Designing a nanobody against a carboxypeptidase regulatory-like domain

The target is a carboxypeptidase regulatory-like domain-containing protein from Planctomycetota, and the sequence used here may be just one domain of it.

Target sequence: MPLPLLFLTAVLGFVGCGGADRPPLGYVTGTVTMEGEPVDNLILFFKPDVGRAATAITDKKGYYRLEYTKGVAGTKLGDTTVLLEWPLGYTAPFAIPARYAGTTSQLKLEVVKGNNTFDIDLEPETEAEKKKAKSTIPLE

The binder is a nanobody, with residues numbered sequentially along the chain rather than by an antibody scheme.

Starting design: DVQLQASGGGSVQAGGSLRLSCVASQNISRFSNMGWYRQVPGSQRERVALINGSNAYYAGSVEGRFTISRDNAKNSIYLQMNNLKPEDSAVYYCRASRFFFYWGQGTQVTVSS

Here is the predicted structure of the unmutated complex.
Amino acid sequence: MPLPLLFLTAVLGFVGCGGADRPPLGYVTGTVTMEGEPVDNLILFFKPDVGRAATAITDKKGYYRLEYTKGVAGTKLGDTTVLLEWPLGYTAPFAIPARYAGTTSQLKLEVVKGNNTFDIDLEPETEAEKKKAKSTIPLE
Amino acid sequence: DVQLQASGGGSVQAGGSLRLSCVASQNISRFSNMGWYRQVPGSQRERVALINGSNAYYAGSVEGRFTISRDNAKNSIYLQMNNLKPEDSAVYYCRASRFFFYWGQGTQVTVSS
């Protein structure tokens, strides 16, 4: 015969977990440089295929620590696209190449359980990328 | 374009060892991470091991038995598989990530009891 108090406790514990659950997270830190120099005030998004994107902003040493939500470190485990943007209204020191920028970013990594270090050394656009951007008709 | 060539599969008895190799067509120091994945027919491909710089990460089912390593001079990663079990039988794939996820061809590992 199951104990009625133990049964009720199990049900209550199950109900209390649903509203605060998060997916398992991996912690991500790293630095962003361009031509060996730290990149300050750069926004990063780690966007999984499904779920919430995690964010960070670099400091003057180019260092970042990813947050899932304010005050909660990490990002969803698994395959993710890393996107870079400048803050609104910031006078940017350079244009982010398309392969790192916003919705055009192709930068990929897999986030695993525990600590992940992901350093980004930004490379300028290739000649092929420059030609593709010019041949695209964005002004139509 | 990145090409990955995986090799080193074969048949062994349980308790045996194999070493898989994956050679990249480009300098592997430029990748975000690289890893080994395996797939049994009818199942999802699962991550076995991942290497990020000098840090290695393992699936719980292989931890302590498998070792991932990299050799930048040879543009290669390796998977040393010790104390092999029948449940380790699968097609093994290497993967690298940078601007895409790049997959190697599979290499079959068969472990008989």

The site on the target includes the strand residues D79, T80, K108 to E110, N115 to F118 and I120, and the loop residues R99, Y100, Q106, L107, V112, D119 and E123. It mixes acidic groups, hydrophobic side chains and accessible backbone. All structures here are computed, and every statement about binding is a prediction drawn from a modelled interface, with nothing measured.

At the start, the binder's CDR1 and CDR3 loops lie along the target's stretch from Q106 to E110 and reach E123. CDR2 sits by V112, N115 and T117, while the binder's framework residues Y37 and R47 meet E110. Each step mutates the best design so far, called the template, and is compared with it. Mutations always refer to the binder.

The first step is Y57F in CDR2, and predicted affinity is essentially unchanged. The tyrosine packs on the target's V112 and hydrogen bonds to the backbone of N115. Phenylalanine lacks the hydroxyl and loses that bond, but its ring rests against both residues. This suggests that ring packing is enough here. The template keeps Y57.

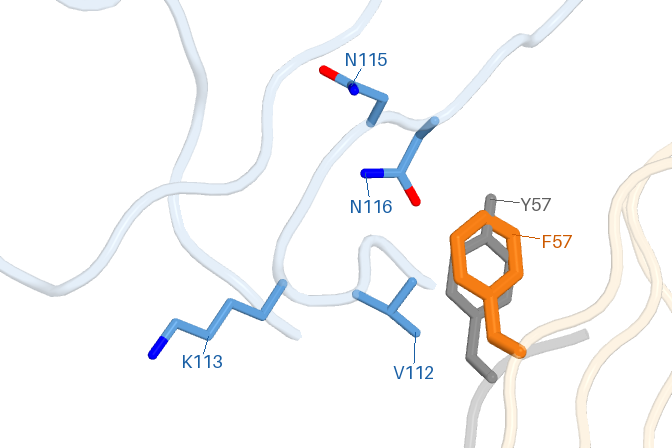
Y57F beside the target's V112, K113, N115 and N116, with the old side chain in gray, the new one in orange and target residues in blue. Only one of the repeated predictions is pictured each time, with dashes for its possible hydrogen bonds; the description keeps to bonds found in a majority of the models.

With N33G in CDR1, the design is predicted to bind about as well as the template. The asparagine hydrogen bonds to the backbone of the target's E110, whereas glycine makes no lasting contact. The binder's S97 also loses its bond to the backbone of K108, and its F100 leaves Q106. A new hydrogen bond from the binder's N55 to T117 may partly compensate. N33 stays.

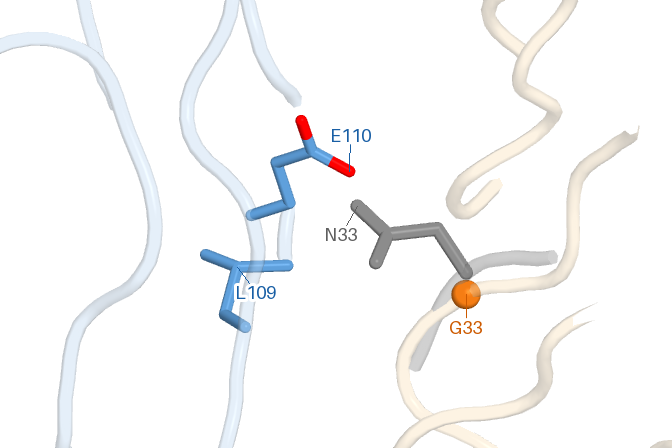
N33G with the target's L109 and E110.

Step three combines Y57F with F99E in CDR3, and the modelled interface deteriorates sharply. No reliable pose emerges, so there are no new contacts to inspect. In the template, the binder's F99 lies against the target's R99, Y100, Q106 and L107. Since Y57F alone is neutral, F99E is the likely cause. Glutamate offers little hydrophobic surface, and its charge is costly to bury even with an arginine nearby. Neither mutation is kept.

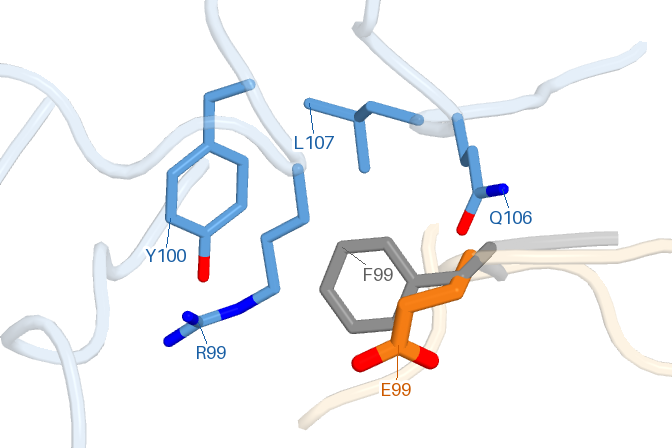
F99E with the target's R99, Y100, Q106 and L107.

Next comes F100N in CDR3, which is expected to give a stronger binder. The phenylalanine packs only on the target's Q106, and the asparagine merely grazes Q106 and K108. Elsewhere, the binder's R30 gains packing against E123. These contacts do not clearly explain the gain, though a small polar residue may suit this polar edge better than a large ring. F100N enters the template.

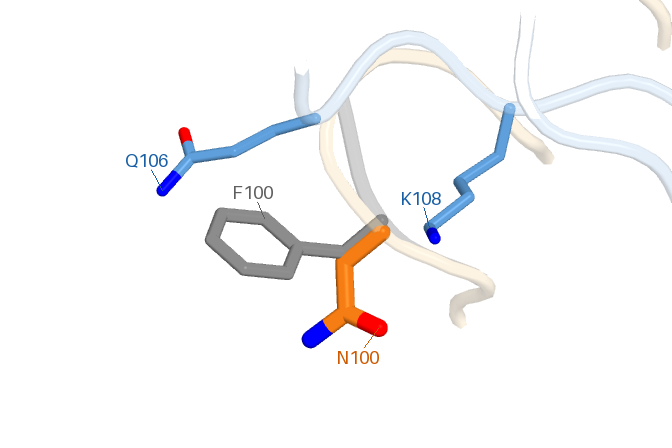
F100N with the target's Q106 and K108.

In step five, S32L in CDR1, predicted affinity increases. Serine hydrogen bonds to the backbone of the target's K108 and touches L109. Leucine gives up that bond and packs against both L107 and L109. Nearby, the binder's N33 gains packing on E110 and its N55 bonds to T117, while R30 loses its packing on E123. Covering the target's leucines with a nonpolar side chain is plausibly worth more than the serine's bond. S32L is carried forward.

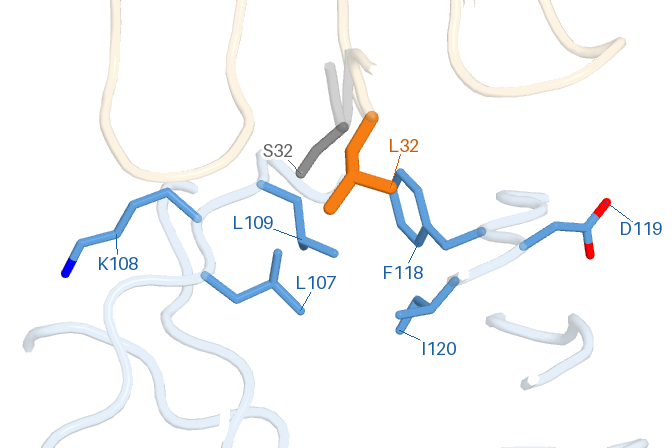
S32L with the target's L107, K108, L109, F118, D119 and I120.

After F101L in CDR3, the design is predicted to bind much worse. The phenylalanine spans the target's D79, K108 and L109, but leucine reaches only K108. Added packing between the binder's R47 and E110 does not make up the loss. Both side chains are hydrophobic, so the breadth and flat shape of the ring are probably what count. The template retains F101.

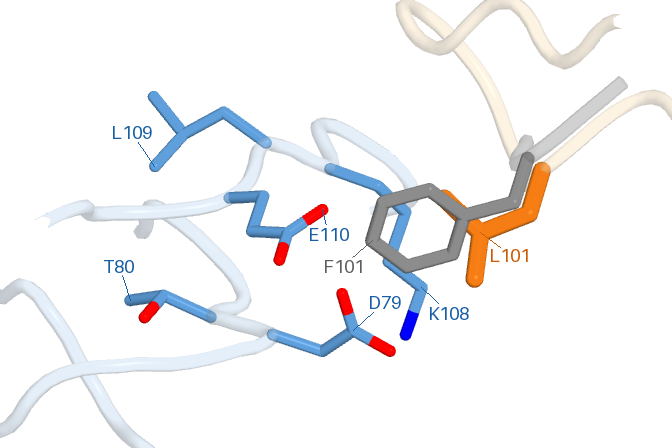
F101L with the target's D79, T80, K108, L109 and E110.

Step seven, N100D, leaves the modelled interface about as good as before. Like the asparagine, aspartate only brushes the target's Q106 and K108, and it forms no salt bridge with that lysine. The binder's R47 again gains packing on E110. An opposite charge nearby evidently adds little when the groups do not engage. N100 remains.

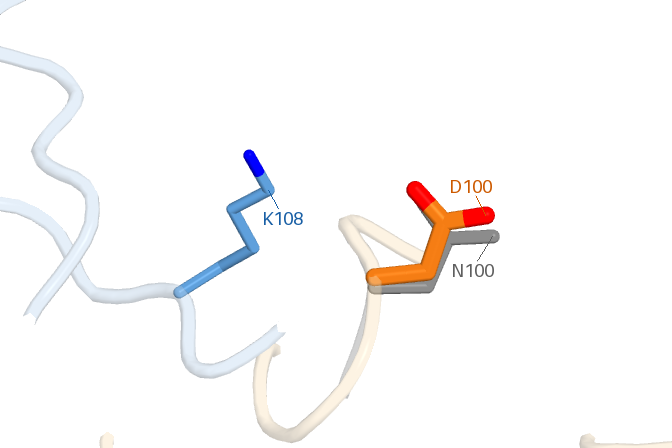
N100D with the target's K108.

G53I in CDR2 makes no real difference to predicted affinity. Glycine is in marginal contact with the target's T117, and isoleucine is in equally marginal contact with D119. The binder's neighbouring N52 loses its hydrogen bond to N116 and its packing on N116 and F118, while R47 gains packing on E110. The added bulk appears to find no surface to cover, and the template keeps its glycine.

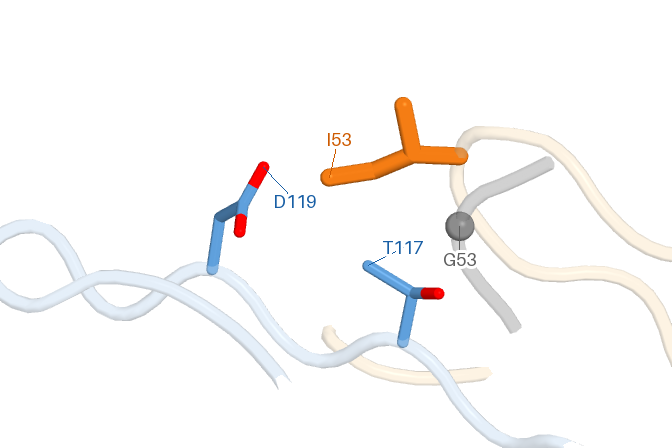
G53I with the target's T117 and D119.

Step nine makes F99I, and the result is expected to be a weaker binder. Isoleucine still packs on the target's Y100 and Q106 but no longer reaches R99 or L107, as the phenylalanine does. The bond from the binder's N55 to T117 also disappears. A shorter, branched side chain seems unable to fill the space the ring occupies, even though it is nonpolar. F99 is retained.

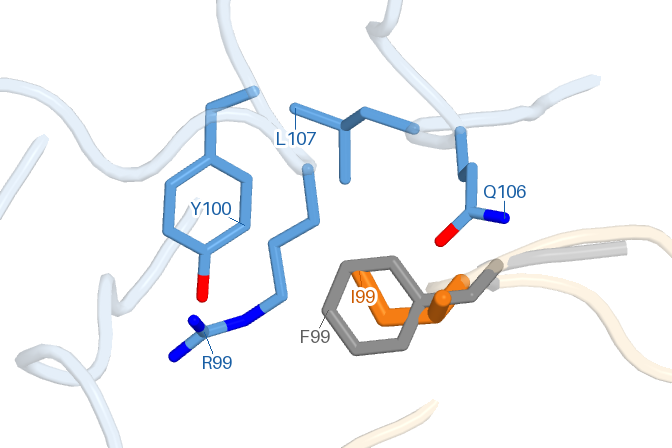
F99I with the target's R99, Y100, Q106 and L107.

With R95K in CDR3, the modelled interface holds roughly steady. Arginine's broad guanidinium group forms salt bridges with the target's D79 and E110, while lysine's compact amine pairs only with E110. The binder's R30 regains packing on E123. The link to D79 thus looks dispensable, at least while a positive charge still meets E110. The template continues with R95.

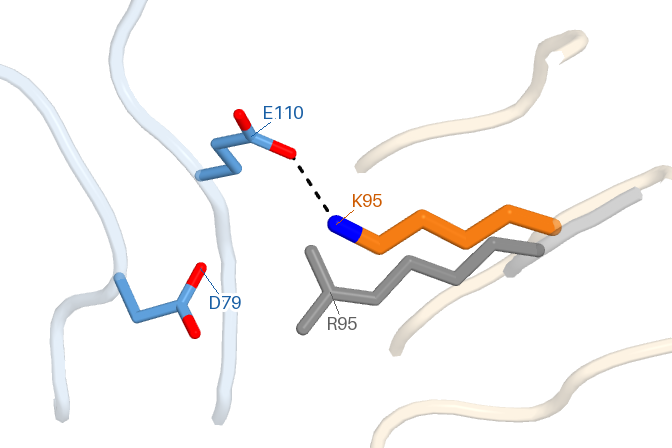
R95K with the target's D79 and E110.

Step eleven is R98G in CDR3, and predicted affinity decreases steeply. The backbone at this position hydrogen bonds to the backbone of the target's K108 with either residue, but the arginine's salt bridge to E123 is gone. Elsewhere, the binder's N52 shifts from N116 to the backbone of T117, its Y57 bonds to the backbone of N115, and its R47 packs on E110. The lost charge pair is the likeliest cause, and glycine may also loosen the loop. R98 stays.

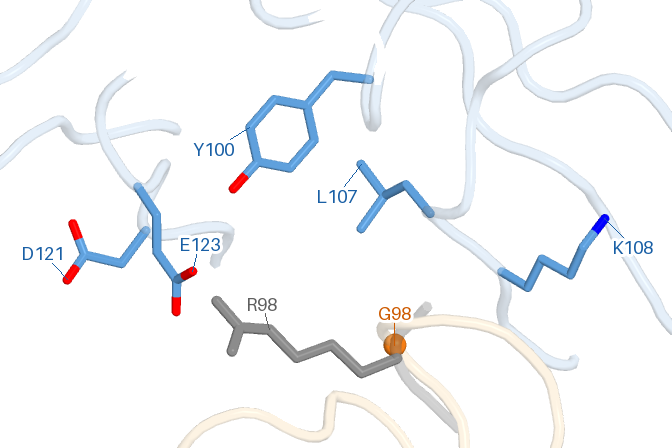
R98G with the target's Y100, L107, K108, D121 and E123.

When L32I and R98H are made together, the design is predicted to bind worse. Isoleucine keeps the leucine's contacts with the target's L107 and L109 and adds F118. Histidine, shorter than arginine and mostly uncharged at neutral pH, keeps the backbone bond to K108 but loses the salt bridge to E123. Among other shifts, the binder's N100 gains a backbone bond to Q106, and its N52 again moves from N116 to T117. The missing salt bridge echoes R98G, although this step cannot separate the two mutations. Both are discarded.

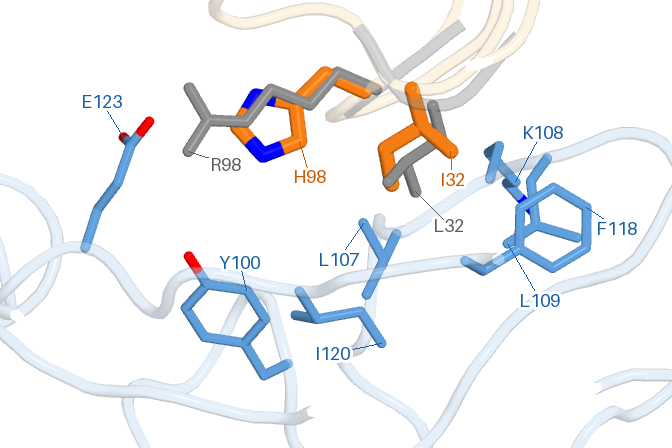
L32I and R98H with the target's Y100, L107, K108, L109, F118, I120 and E123.

Step thirteen pairs R30K in CDR1 with N52I in CDR2, and the modelled interface improves. In the template, R30 has only slight contact with the target's E123, whereas the lysine forms a salt bridge with it. Isoleucine at 52 gives up the asparagine's contacts with N116 and keeps the packing on F118, a natural partner for a nonpolar side chain. The binder's Y57 gains a bond to the backbone of N115, and its N55 loses the one to T117. Either mutation or both could account for the gain, and both join the template.

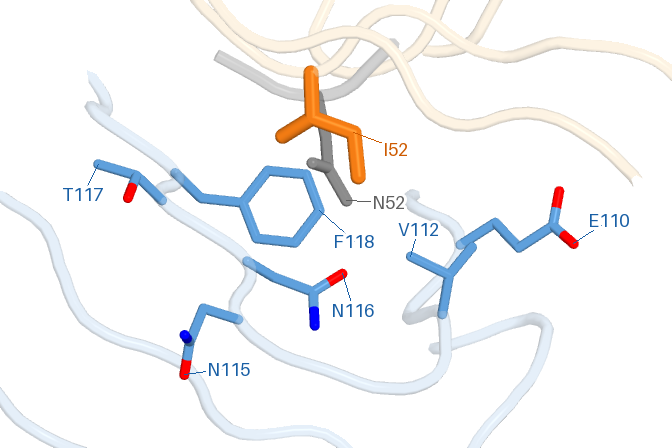
N52I with the target's E110, V112, N115, N116, T117 and F118.

The combination of N33D and I52L is expected to be a far weaker binder. Aspartate keeps the asparagine's bond to the backbone of the target's E110 but loses its packing on L109 and E110. Leucine touches N116 and T117 as well as the F118 that isoleucine meets. The binder's L32 loses contact with F118, and its S97 loses the bond to K108. Since even glycine is tolerated at 33 in an earlier template, repulsion between aspartate and E110 is a more plausible explanation than lost packing, but I52L may also contribute. The template is unchanged.

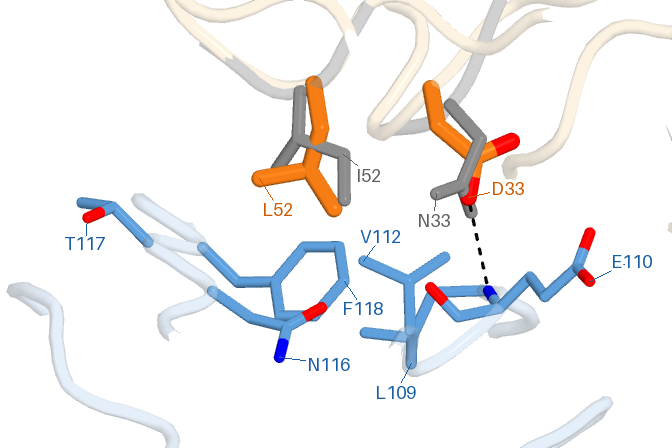
I52L and N33D with the target's L109, E110, V112, N116, T117 and F118.

Step fifteen makes Y57N and F101G, and predicted affinity decreases greatly. The variant has no dependable pose. It lacks the ring that covers the target's V112 and the ring that spans D79, K108 and L109. The F101L result suggests that F101G could be damaging enough by itself, but the share due to Y57N is unknown. Both aromatic residues stay in the template.

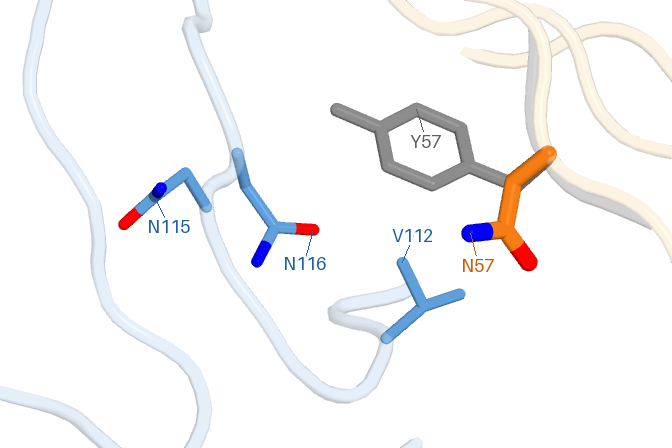
Y57N, with the variant laid onto the earlier design's pose, beside the target's V112, N115 and N116.

With N33I and F99M, the modelled interface deteriorates severely, and again the binder's placement is too uncertain to read contacts from. Isoleucine has no side-chain group to replace the asparagine's bond to the backbone of the target's E110. Methionine is flexible and lacks the flat face that phenylalanine presents to the target's R99, Y100, Q106 and L107. A loss fits the other substitutions at 99, though neither mutation is tested alone. Neither is adopted.

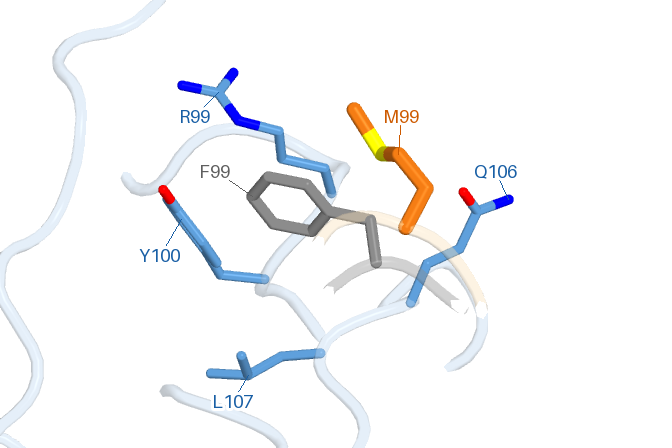
F99M with the target's R99, Y100, Q106 and L107.

The best design overall is the template from step thirteen, carrying R30K, S32L, N52I and F100N. Its interface is modelled with confidence, and it is predicted to bind far better than the starting design.

Final design: DVQLQASGGGSVQAGGSLRLSCVASQNISKFLNMGWYRQVPGSQRERVALIIGSNAYYAGSVEGRFTISRDNAKNSIYLQMNNLKPEDSAVYYCRASRFNFYWGQGTQVTVSS

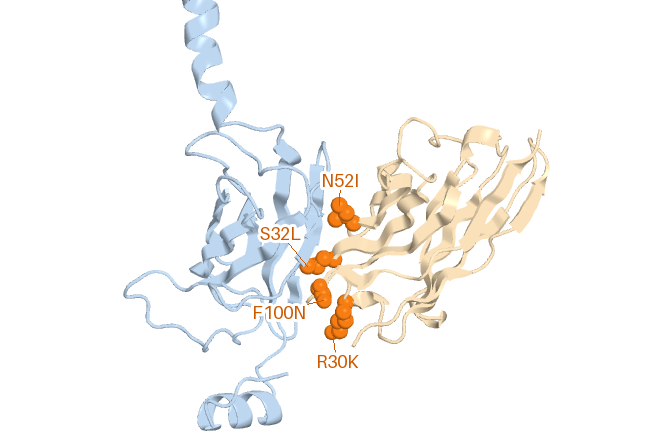
The whole final complex, with the target in pale blue, the binder in pale orange and the side chains that differ from the start as orange spheres.

For this target, the predictions favor a binder anchored by CDR3. They favor phenylalanine at 99, against the target's R99, Y100, Q106 and L107, and at 101, across D79, K108 and L109. Between these, position 100 does better with a small polar residue. Arginine at 98 pairs with the target's E123 while its backbone bonds to K108. The binder's K30 also meets E123, and its Y37, R47 and R95 engage E110, with lysine an acceptable substitute at 95.

Around that core, the predictions favor leucine at 32 over the target's L107, L109 and F118. Isoleucine at 52 also packs on F118, though its benefit is seen only together with K30. Either tyrosine or phenylalanine serves at 57 against V112, and extra bulk at 53 brings nothing. The changes to avoid are replacing the rings at 99 or 101, even with other hydrophobic residues, removing the positive charge at 98 and, more tentatively, placing an acid at 33 beside the target's E110.